The target is an IS200/IS605 family transposase from Cyanophyceae.

Target sequence: MKNDFISSGRSVSDLKAHLVLTTKYRRKVLTGRMIERLQEFLWELCGKWDCKMIEANGESDHIHLLFQYYPQMELPKFFGNVKSVTSRKLRSEFPELFDTYKKAVLWNESYFIASCGGVTISQLKTYVEKQDTPD

Starting minibinder: EEVALGVTANEAEDGNPTIDIFLIVEGLNPIIITYLQTADGWQVYDVSSKDLSADEALELLAELVRVSPEFRRALLRKLADALAEFDQ

This is the structural model for those sequences.
């Protein structure tokens, strides 16, 4: 299936991004079952937005999505939708979350996004090996 | 190898400012290092890493700062941006 999209004439982009949502106050509230459901919600949302979920993982205080997007995708709108839908659905399926927060909230307001093109360690390692600490 | 870096401003439950430093290293799950502002300055509040101990994650951050001028410049800029949110 992956190679079928190349032949369809759609833009096949290697544009990848990481999204990390952290729980409000970094409380360790996400159980294994909640993380499984979050992965399913993320998979469905990526399908709805016509982007590709590559990986979704979590720990008790955060969820991480690695996804492939396309140049015209409205990323800020997608991220807002991801936050809103995952919070609502998880709180609906796991009412015990109200005991933790006493509000209709799950995630910190701020979230982390990174795309391809981060700092390249090997390049900088080579640079350091050729010179003393320049500053 | 590539390292993606993020810095965000948040708050602890008691209302004190926090800074989250996110590291995405190829082959590892996300590393999240959280600092809390206290009377004694900024202190490590929490470290979340599936693959590393807290000490190992802090050592990785220190190593990146030590060996990479590009990483240092990026971190300083992102810290300045995040800290400016508290001046609103």
């Amino acid at each position: 299936m992956k190679n079928d999209f190349i032949s369809s004439g759609r833009s096949v982009s290697d544009l990848k991004a990481h999204l990390v949502l952290t729980t409000k106050y970094r409380r360790k509230v996400l159980t294994g079952r909640m993380i499984e459901r979050l992965q399913e919600f993320l998979w469905e949302l990526c399908g709805k937005w016509d982007c590709k979920m590559i990986e979704a993982n979590g720990e008790s205080d955060h969820i991480h999505l690695l996804f492939q997007y396309y140049p015209q995708m409205e990323l800020p709108k997608f991220f807002g939708n991801v936050k809103s839908v995952t919070s609502r659905k998880l709180r609906s399926e796991f009412p015990e979350l109200f005991d933790t927060y006493k509000k209709a909230v799950l995630w910190n307001e701020s979230y982390f996004i990174a795309s391809c093109g981060g700092v390249t360690i090997s390049q900088l390692k080579t640079y350091v090996e050729k010179q003393d600490t320049p500053d | 190898e590539e390292v993606a870096l993020g810095v965000t401003a948040n708050e602890a439950e008691d209302g004190n400012p926090t800074i989250d430093i996110f590291l995405i290293v190829e082959g590892l799950n996300p590393i999240i290092i959280t600092y809390l502002q206290t009377a004694d300055g900024w202190q490590v509040y929490d470290v979340s890493s599936k693959d590393l101990s807290a000490d190992e994650a802090l050592e990785l951050l220190a190593e990146l700062v030590r060996v990479s001028p590009e990483f240092r410049r990026a971190l300083l800029r992102k810290l300045a941006d995040a800290l400016a949110e508290f001046d609103q």

All structures and binding outcomes described here were predicted by computation rather than measured.

## Variant 1

The p.Asn10Asp + p.Ser48Asp variant was predicted to bind far less tightly than the starting design. Binder Asn10 had rested against target Asn108, and binder Ser48 had hydrogen-bonded to target Asp61. A carboxylate facing Asp61 would plausibly be repelled, but no reliable complex emerged to show it.

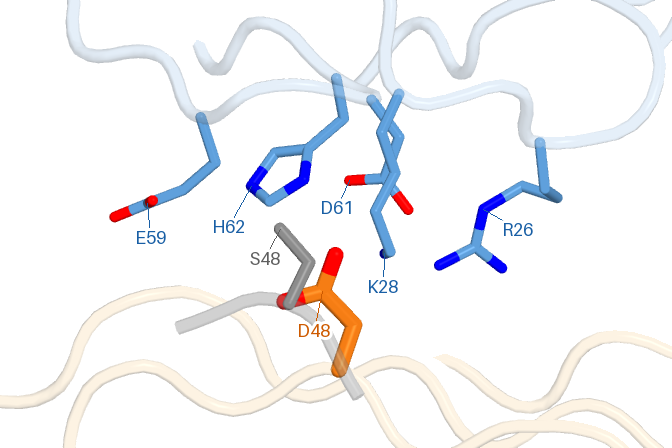
Binder p.Ser48Asp, old side chain gray and new orange, with target residues including Glu59 and Asp61 in blue. These views use one predicted model apiece and draw its polar contacts as dashes; the discussion ignores those that don't recur across predictions.

## Variant 2

What p.Glu11Trp + p.Phe22Trp produced was weaker predicted binding. Binder position 11 only grazed target Tyr25 either way, while Trp22 covered target Val20, Thr22 and Phe112, as phenylalanine had. The larger ring may have fitted less comfortably, though the contacts did not explain the loss.

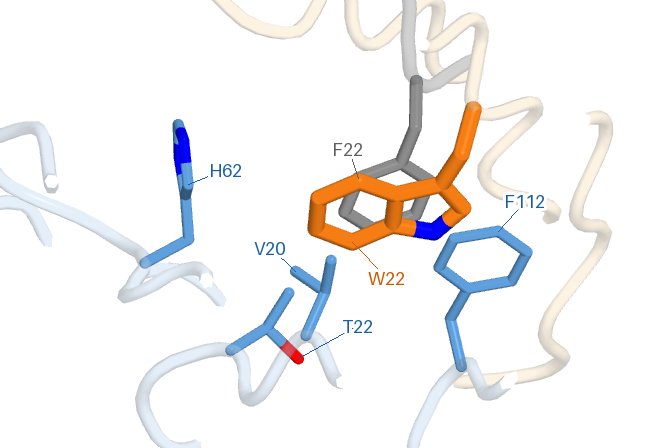
Binder p.Phe22Trp with target Val20, Thr22 and Phe112.

## Variant 3

Carrying p.Glu1Asp + p.Ala9Leu, the binder roughly matched the starting design in modelled binding. The two positions kept their hydrogen bonds to target Ile121 and Ser110, respectively. Both bonds used the binder's backbone, probably explaining the tolerance. Neither mutation was kept.

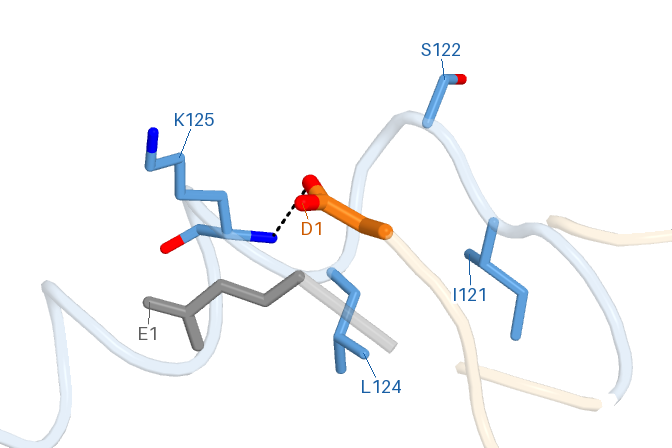
Binder p.Glu1Asp with target Ile121 and Lys125.

## Variant 4

For predicted binding, p.Ser48Glu + p.Glu70Leu was detrimental. Binder Glu48 traded serine's hydrogen bond for a salt bridge to target Lys28, but lay near target Glu59 and Asp61, whose repulsion may have outweighed it. Binder position 70 let go of target Val119, which binder Phe71 took up, and binder Thr8 came off target Ser110.

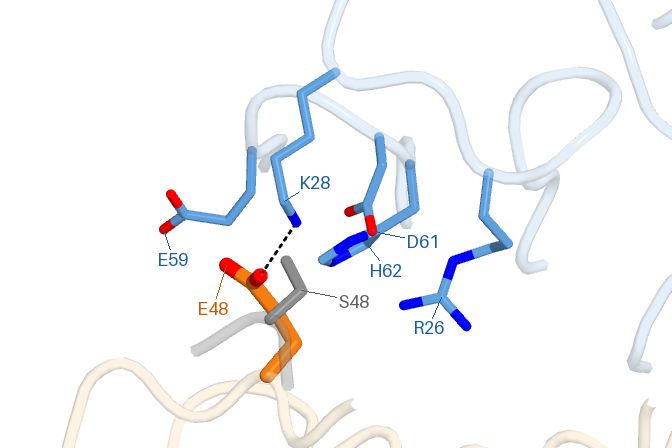
Binder p.Ser48Glu with target Lys28, Glu59 and Asp61.

## Variant 5

Placed in the starting design, p.Thr34Arg + p.Ser68Asn seemed unfavorable to computed binding. Binder Asn68 hydrogen-bonded to target Gln123 and the Thr120 backbone, where serine had merely brushed target Val119. However, binder Arg34 replaced a hydrogen bond to target Arg26 with contact between positive side chains, perhaps the greater cost.

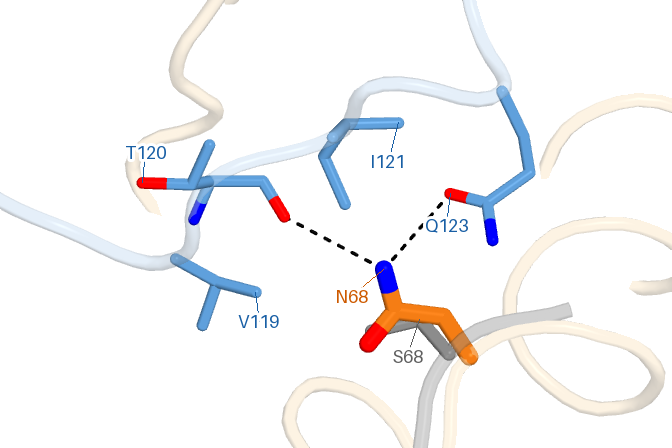
Binder p.Ser68Asn with target Thr120, Ile121 and Gln123, the old binder overlaid on the new pose.

## Variant 6

The p.Val3Leu + p.Ser48Asp variant was expected to bind less tightly than the current lead, still the starting design. Binder Leu3 retained contact with target Ile121, but the backbone bonds from binder positions 1 and 3 to target Ile121 and Val119 disappeared. Binder Asp48 hydrogen-bonded to target His62 while sitting near the acidic Glu59 and Asp61. Lost pairing or charge repulsion could each have hurt.

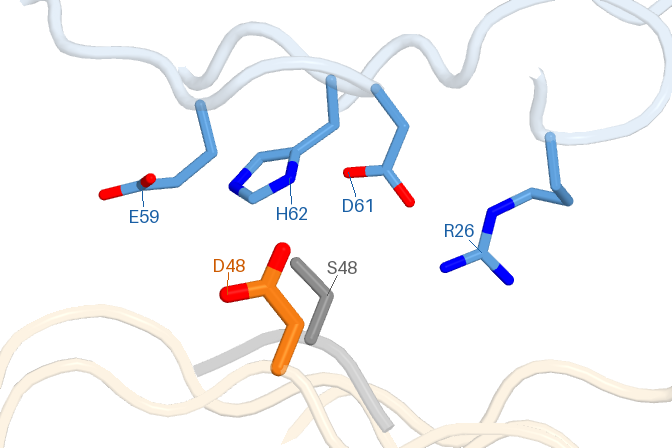
Binder p.Ser48Asp with target Glu59, Asp61 and His62.

## Variant 7

Together, p.Glu11Phe + p.Ile32Val produced weaker modelled binding. Binder Phe11, like glutamate, hardly reached target Tyr25. Binder Val32 still lay against target Arg26 and His62; being shorter than isoleucine, it may have filled that space less well, though no lost contact accounted for the result.

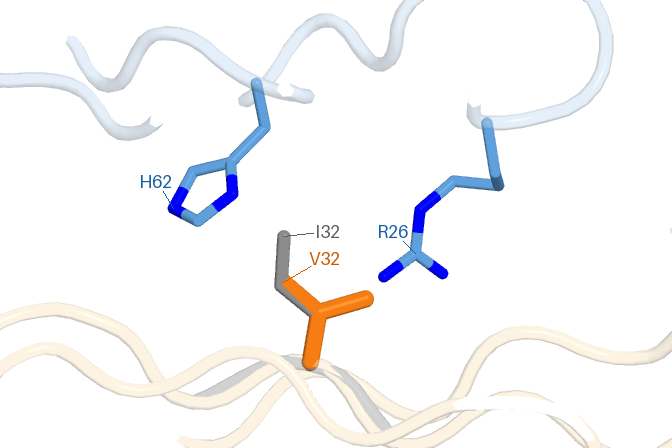
Binder p.Ile32Val with target Arg26 and His62, the old binder overlaid on the new pose.

## Variant 8

With p.Glu13Asp + p.Ile24Trp, the binder about equalled the current lead in predicted binding. Binder Asp13 preserved the contact with target Tyr25 and the salt bridge to Arg27. Binder Trp24 held target His18 but lost Phe112, and the pose shifted, moving binder Val3's backbone pairing from target Val119 to Cys116. Neither mutation was retained.

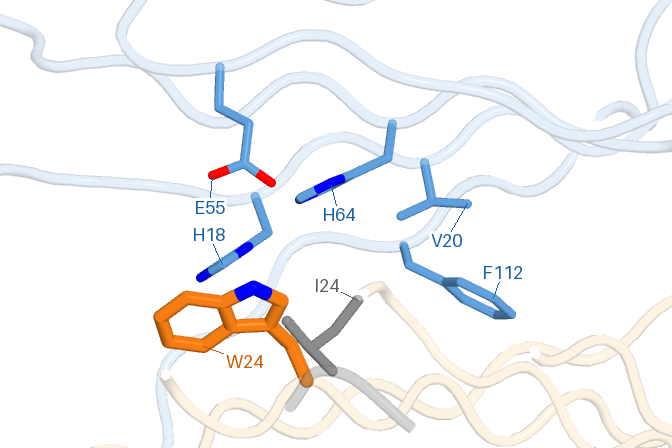
Binder p.Ile24Trp with target His18 and Phe112.

## Variant 9

As far as computed binding went, p.Asn10Asp + p.Lys50Ser was essentially neutral, and the lead stood. Binder Asp10 stayed against target Asn108, and binder Ser50 stayed against target Glu59, adding a hydrogen bond. Tolerance of Asp10 here suggested that it had not caused the first variant's collapse on its own.

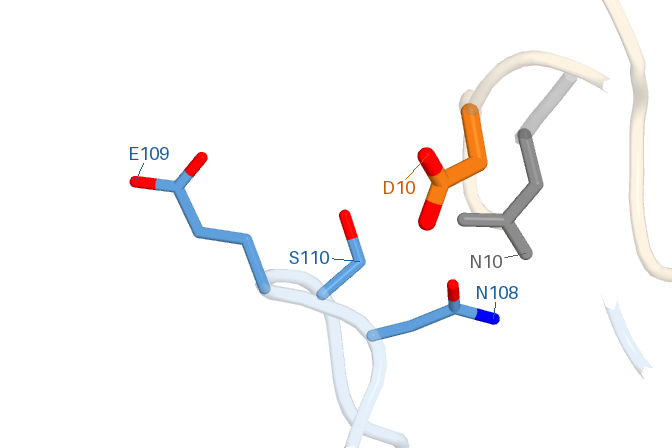
Binder p.Asn10Asp with target Asn108, Glu109 and Ser110.

## Variant 10

In the current lead, p.Glu2Arg + p.Thr8Asn appeared favorable to predicted binding. Binder Arg2 settled against target Gly117, on a loop that glutamate had only skimmed. Binder Asn8 kept threonine's contact with target Ser110 and added a hydrogen bond to the Tyr111 backbone, a natural partner for an amide. Binder Asn10 replaced Ala9 in bonding to target Ser110, and binder Asn29 bonded to target Asn57. Either mutation could have helped, and both were carried forward.

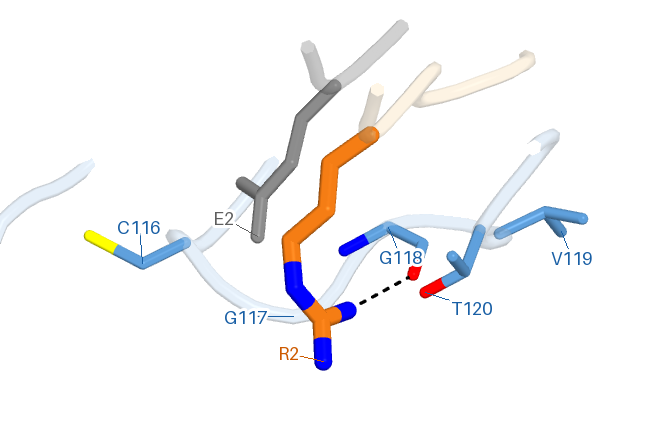
Binder p.Glu2Arg with target Gly117, Gly118 and Val119.

## Variant 11

The p.Asn8Met + p.Pro30Thr variant was predicted to bind less tightly than the new lead. Binder Met8 spread over target Ser110, Tyr111 and Phe112 but gave up the amide's hydrogen bond. Binder Thr30 scarcely met target Val20 and His64, where proline had nestled. Hydrogen bonds from binder Asn10, Asn29 and Ser48 also went, so several losses may have contributed.

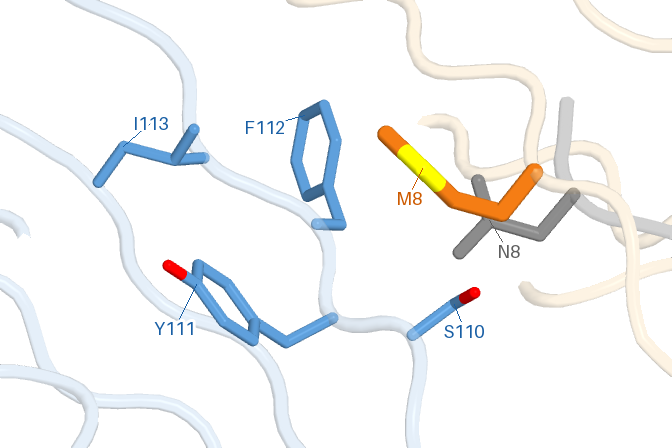
Binder p.Asn8Met with target Ser110, Tyr111 and Phe112.

## Variant 12

What p.Ala4Arg + p.Lys50Leu yielded was weaker computed binding. Binder Arg4 leaned on target Ala114, which alanine had hardly reached, and binder Leu50 remained against target Glu59, adding a backbone hydrogen bond. Binder Asn10 lost its bond to target Ser110, but with gains elsewhere, the contacts offered no clear explanation.

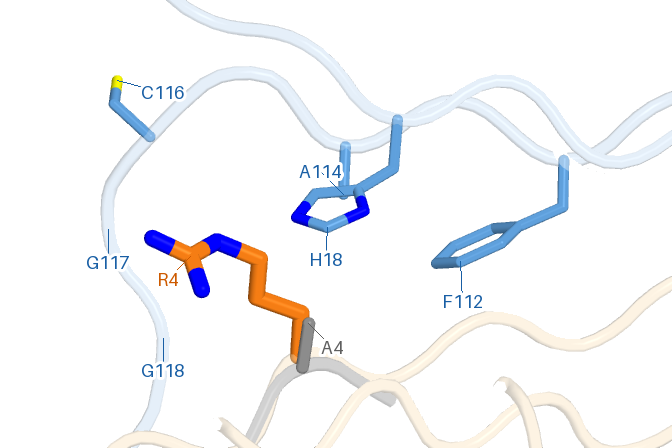
Binder p.Ala4Arg with target Phe112, Ala114 and Gly118.

## Variant 13

Bearing p.Asp20Tyr + p.Ile32Arg, the binder fell far short of the current lead in predicted binding. Binder Asp20 had formed a salt bridge with target Arg26, and binder Ile32 had lain against that same arginine. Removing the acid while adding a positive charge probably made the site inhospitable, although no trustworthy pose was obtained.

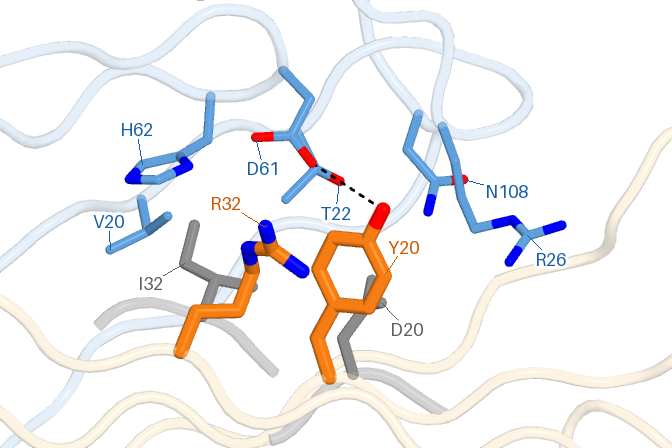
Binder p.Asp20Tyr + p.Ile32Arg with target Arg26, Asp61 and His62.

## Variant 14

For modelled binding, p.Asp20Pro + p.Pro30Asp was severely detrimental. Binder Pro20 forfeited the salt bridge to target Arg26 and, lacking a backbone NH, may have disturbed its own strand. Binder Asp30 hydrogen-bonded to target His62 and His64 but abandoned proline's nonpolar contact with Val20. Binder Asn8 also lost its bond to target Tyr111.

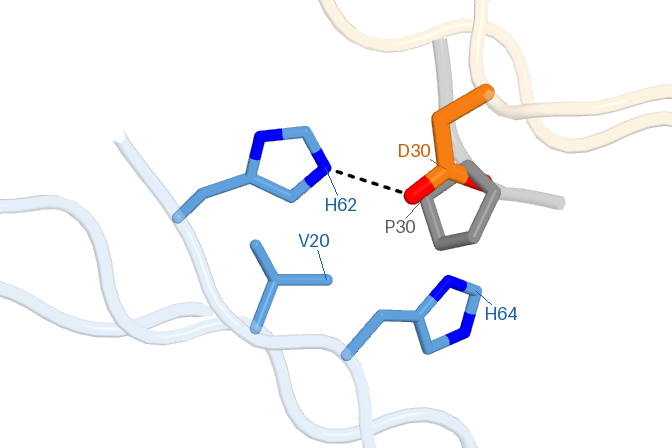
Binder p.Pro30Asp with target Val20, His62 and His64.

## Variant 15

Introduced into the current lead, p.Gly6Leu + p.Glu13Trp looked highly unfavorable to predicted binding. No dependable complex was modelled. Binder Gly6 had only just touched target Phe112, and there may have been no room for leucine, while binder Trp13 could not supply glutamate's salt bridge to target Arg27.

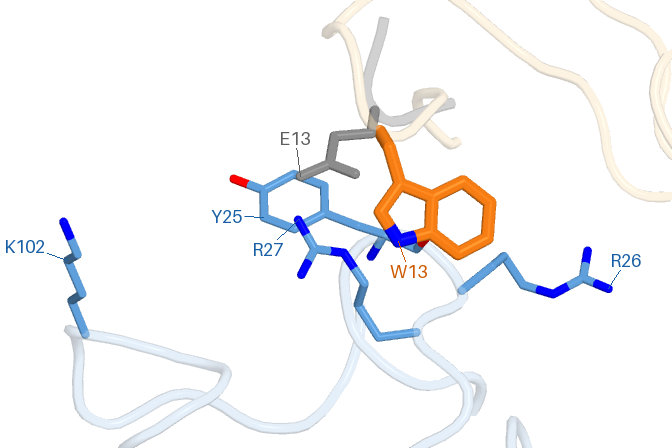
Binder p.Glu13Trp with target Tyr25 and Arg27.

## Variant 16

The p.Ile24Leu + p.Thr34Glu variant was predicted to bind more tightly than the current lead. Binder Leu24 kept isoleucine's contacts with target His18 and Phe112, perhaps fitting better with its different branching. Binder Glu34 lay against target Arg26 instead of hydrogen-bonding to it, and binder Asp20 also gained packing there. Extra negative charge around that arginine plausibly helped, but the two effects could not be separated. Both mutations were carried forward.

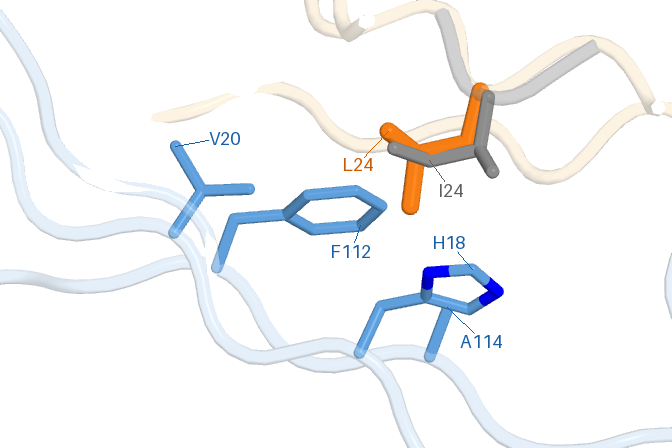
Binder p.Ile24Leu with target His18 and Phe112.

## Variant 17

Combining p.Pro30Arg + p.Ala39Asp produced far weaker predicted binding than the updated lead. Binder position 39 had no consistent target contact before or after. Binder Arg30 gained a salt bridge to target Glu59 and a hydrogen bond to His62, but left Val20. These polar gains apparently could not replace proline's compact fit or its restraint on the loop.

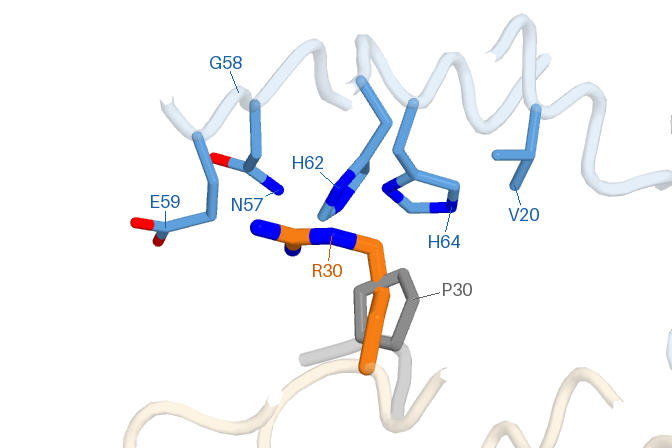
Binder p.Pro30Arg with target Val20, Glu59, His62 and His64.

## What the target wants

The best design carried p.Glu2Arg + p.Thr8Asn + p.Ile24Leu + p.Thr34Glu and was predicted to bind far better than the start, with a confidently modelled interface.

Final sequence: ERVALGVNANEAEDGNPTIDIFLLVEGLNPIIIEYLQTADGWQVYDVSSKDLSADEALELLAELVRVSPEFRRALLRKLADALAEFDQ

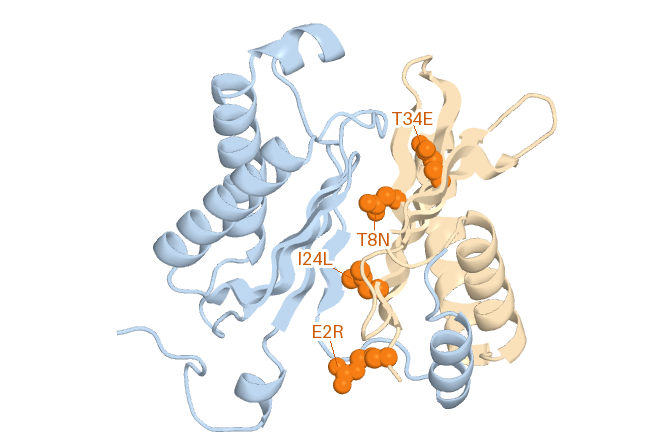
The final complex, target pale blue and binder pale orange, with the mutated side chains as orange spheres.

The predictions favored a nonpolar center, with binder Phe22, Leu24 and Pro30 covering target His18, Val20, Thr22, His64 and Phe112. Beside it, they favored acids at binder positions 13, 20, 34 and 46 facing target Arg26, Arg27 and Lys28, with binder Ile32 against Arg26. Hydrogen bonds completed the fit: the backbone of binder residues 1 and 3 to target Ile121 and Val119, binder Asn8 and Asn10 to the target's Ser110–Tyr111 stretch, and a small, neutral binder Ser48 to target Asp61.

Because mutations came in pairs, individual blame remained an inference. Still, the predictions argued against an acid at binder position 48, a positive charge beside target Arg26, replacing binder Pro30, or removing the acids at binder positions 13 and 20, and extra contacts alone did not guarantee better predicted binding.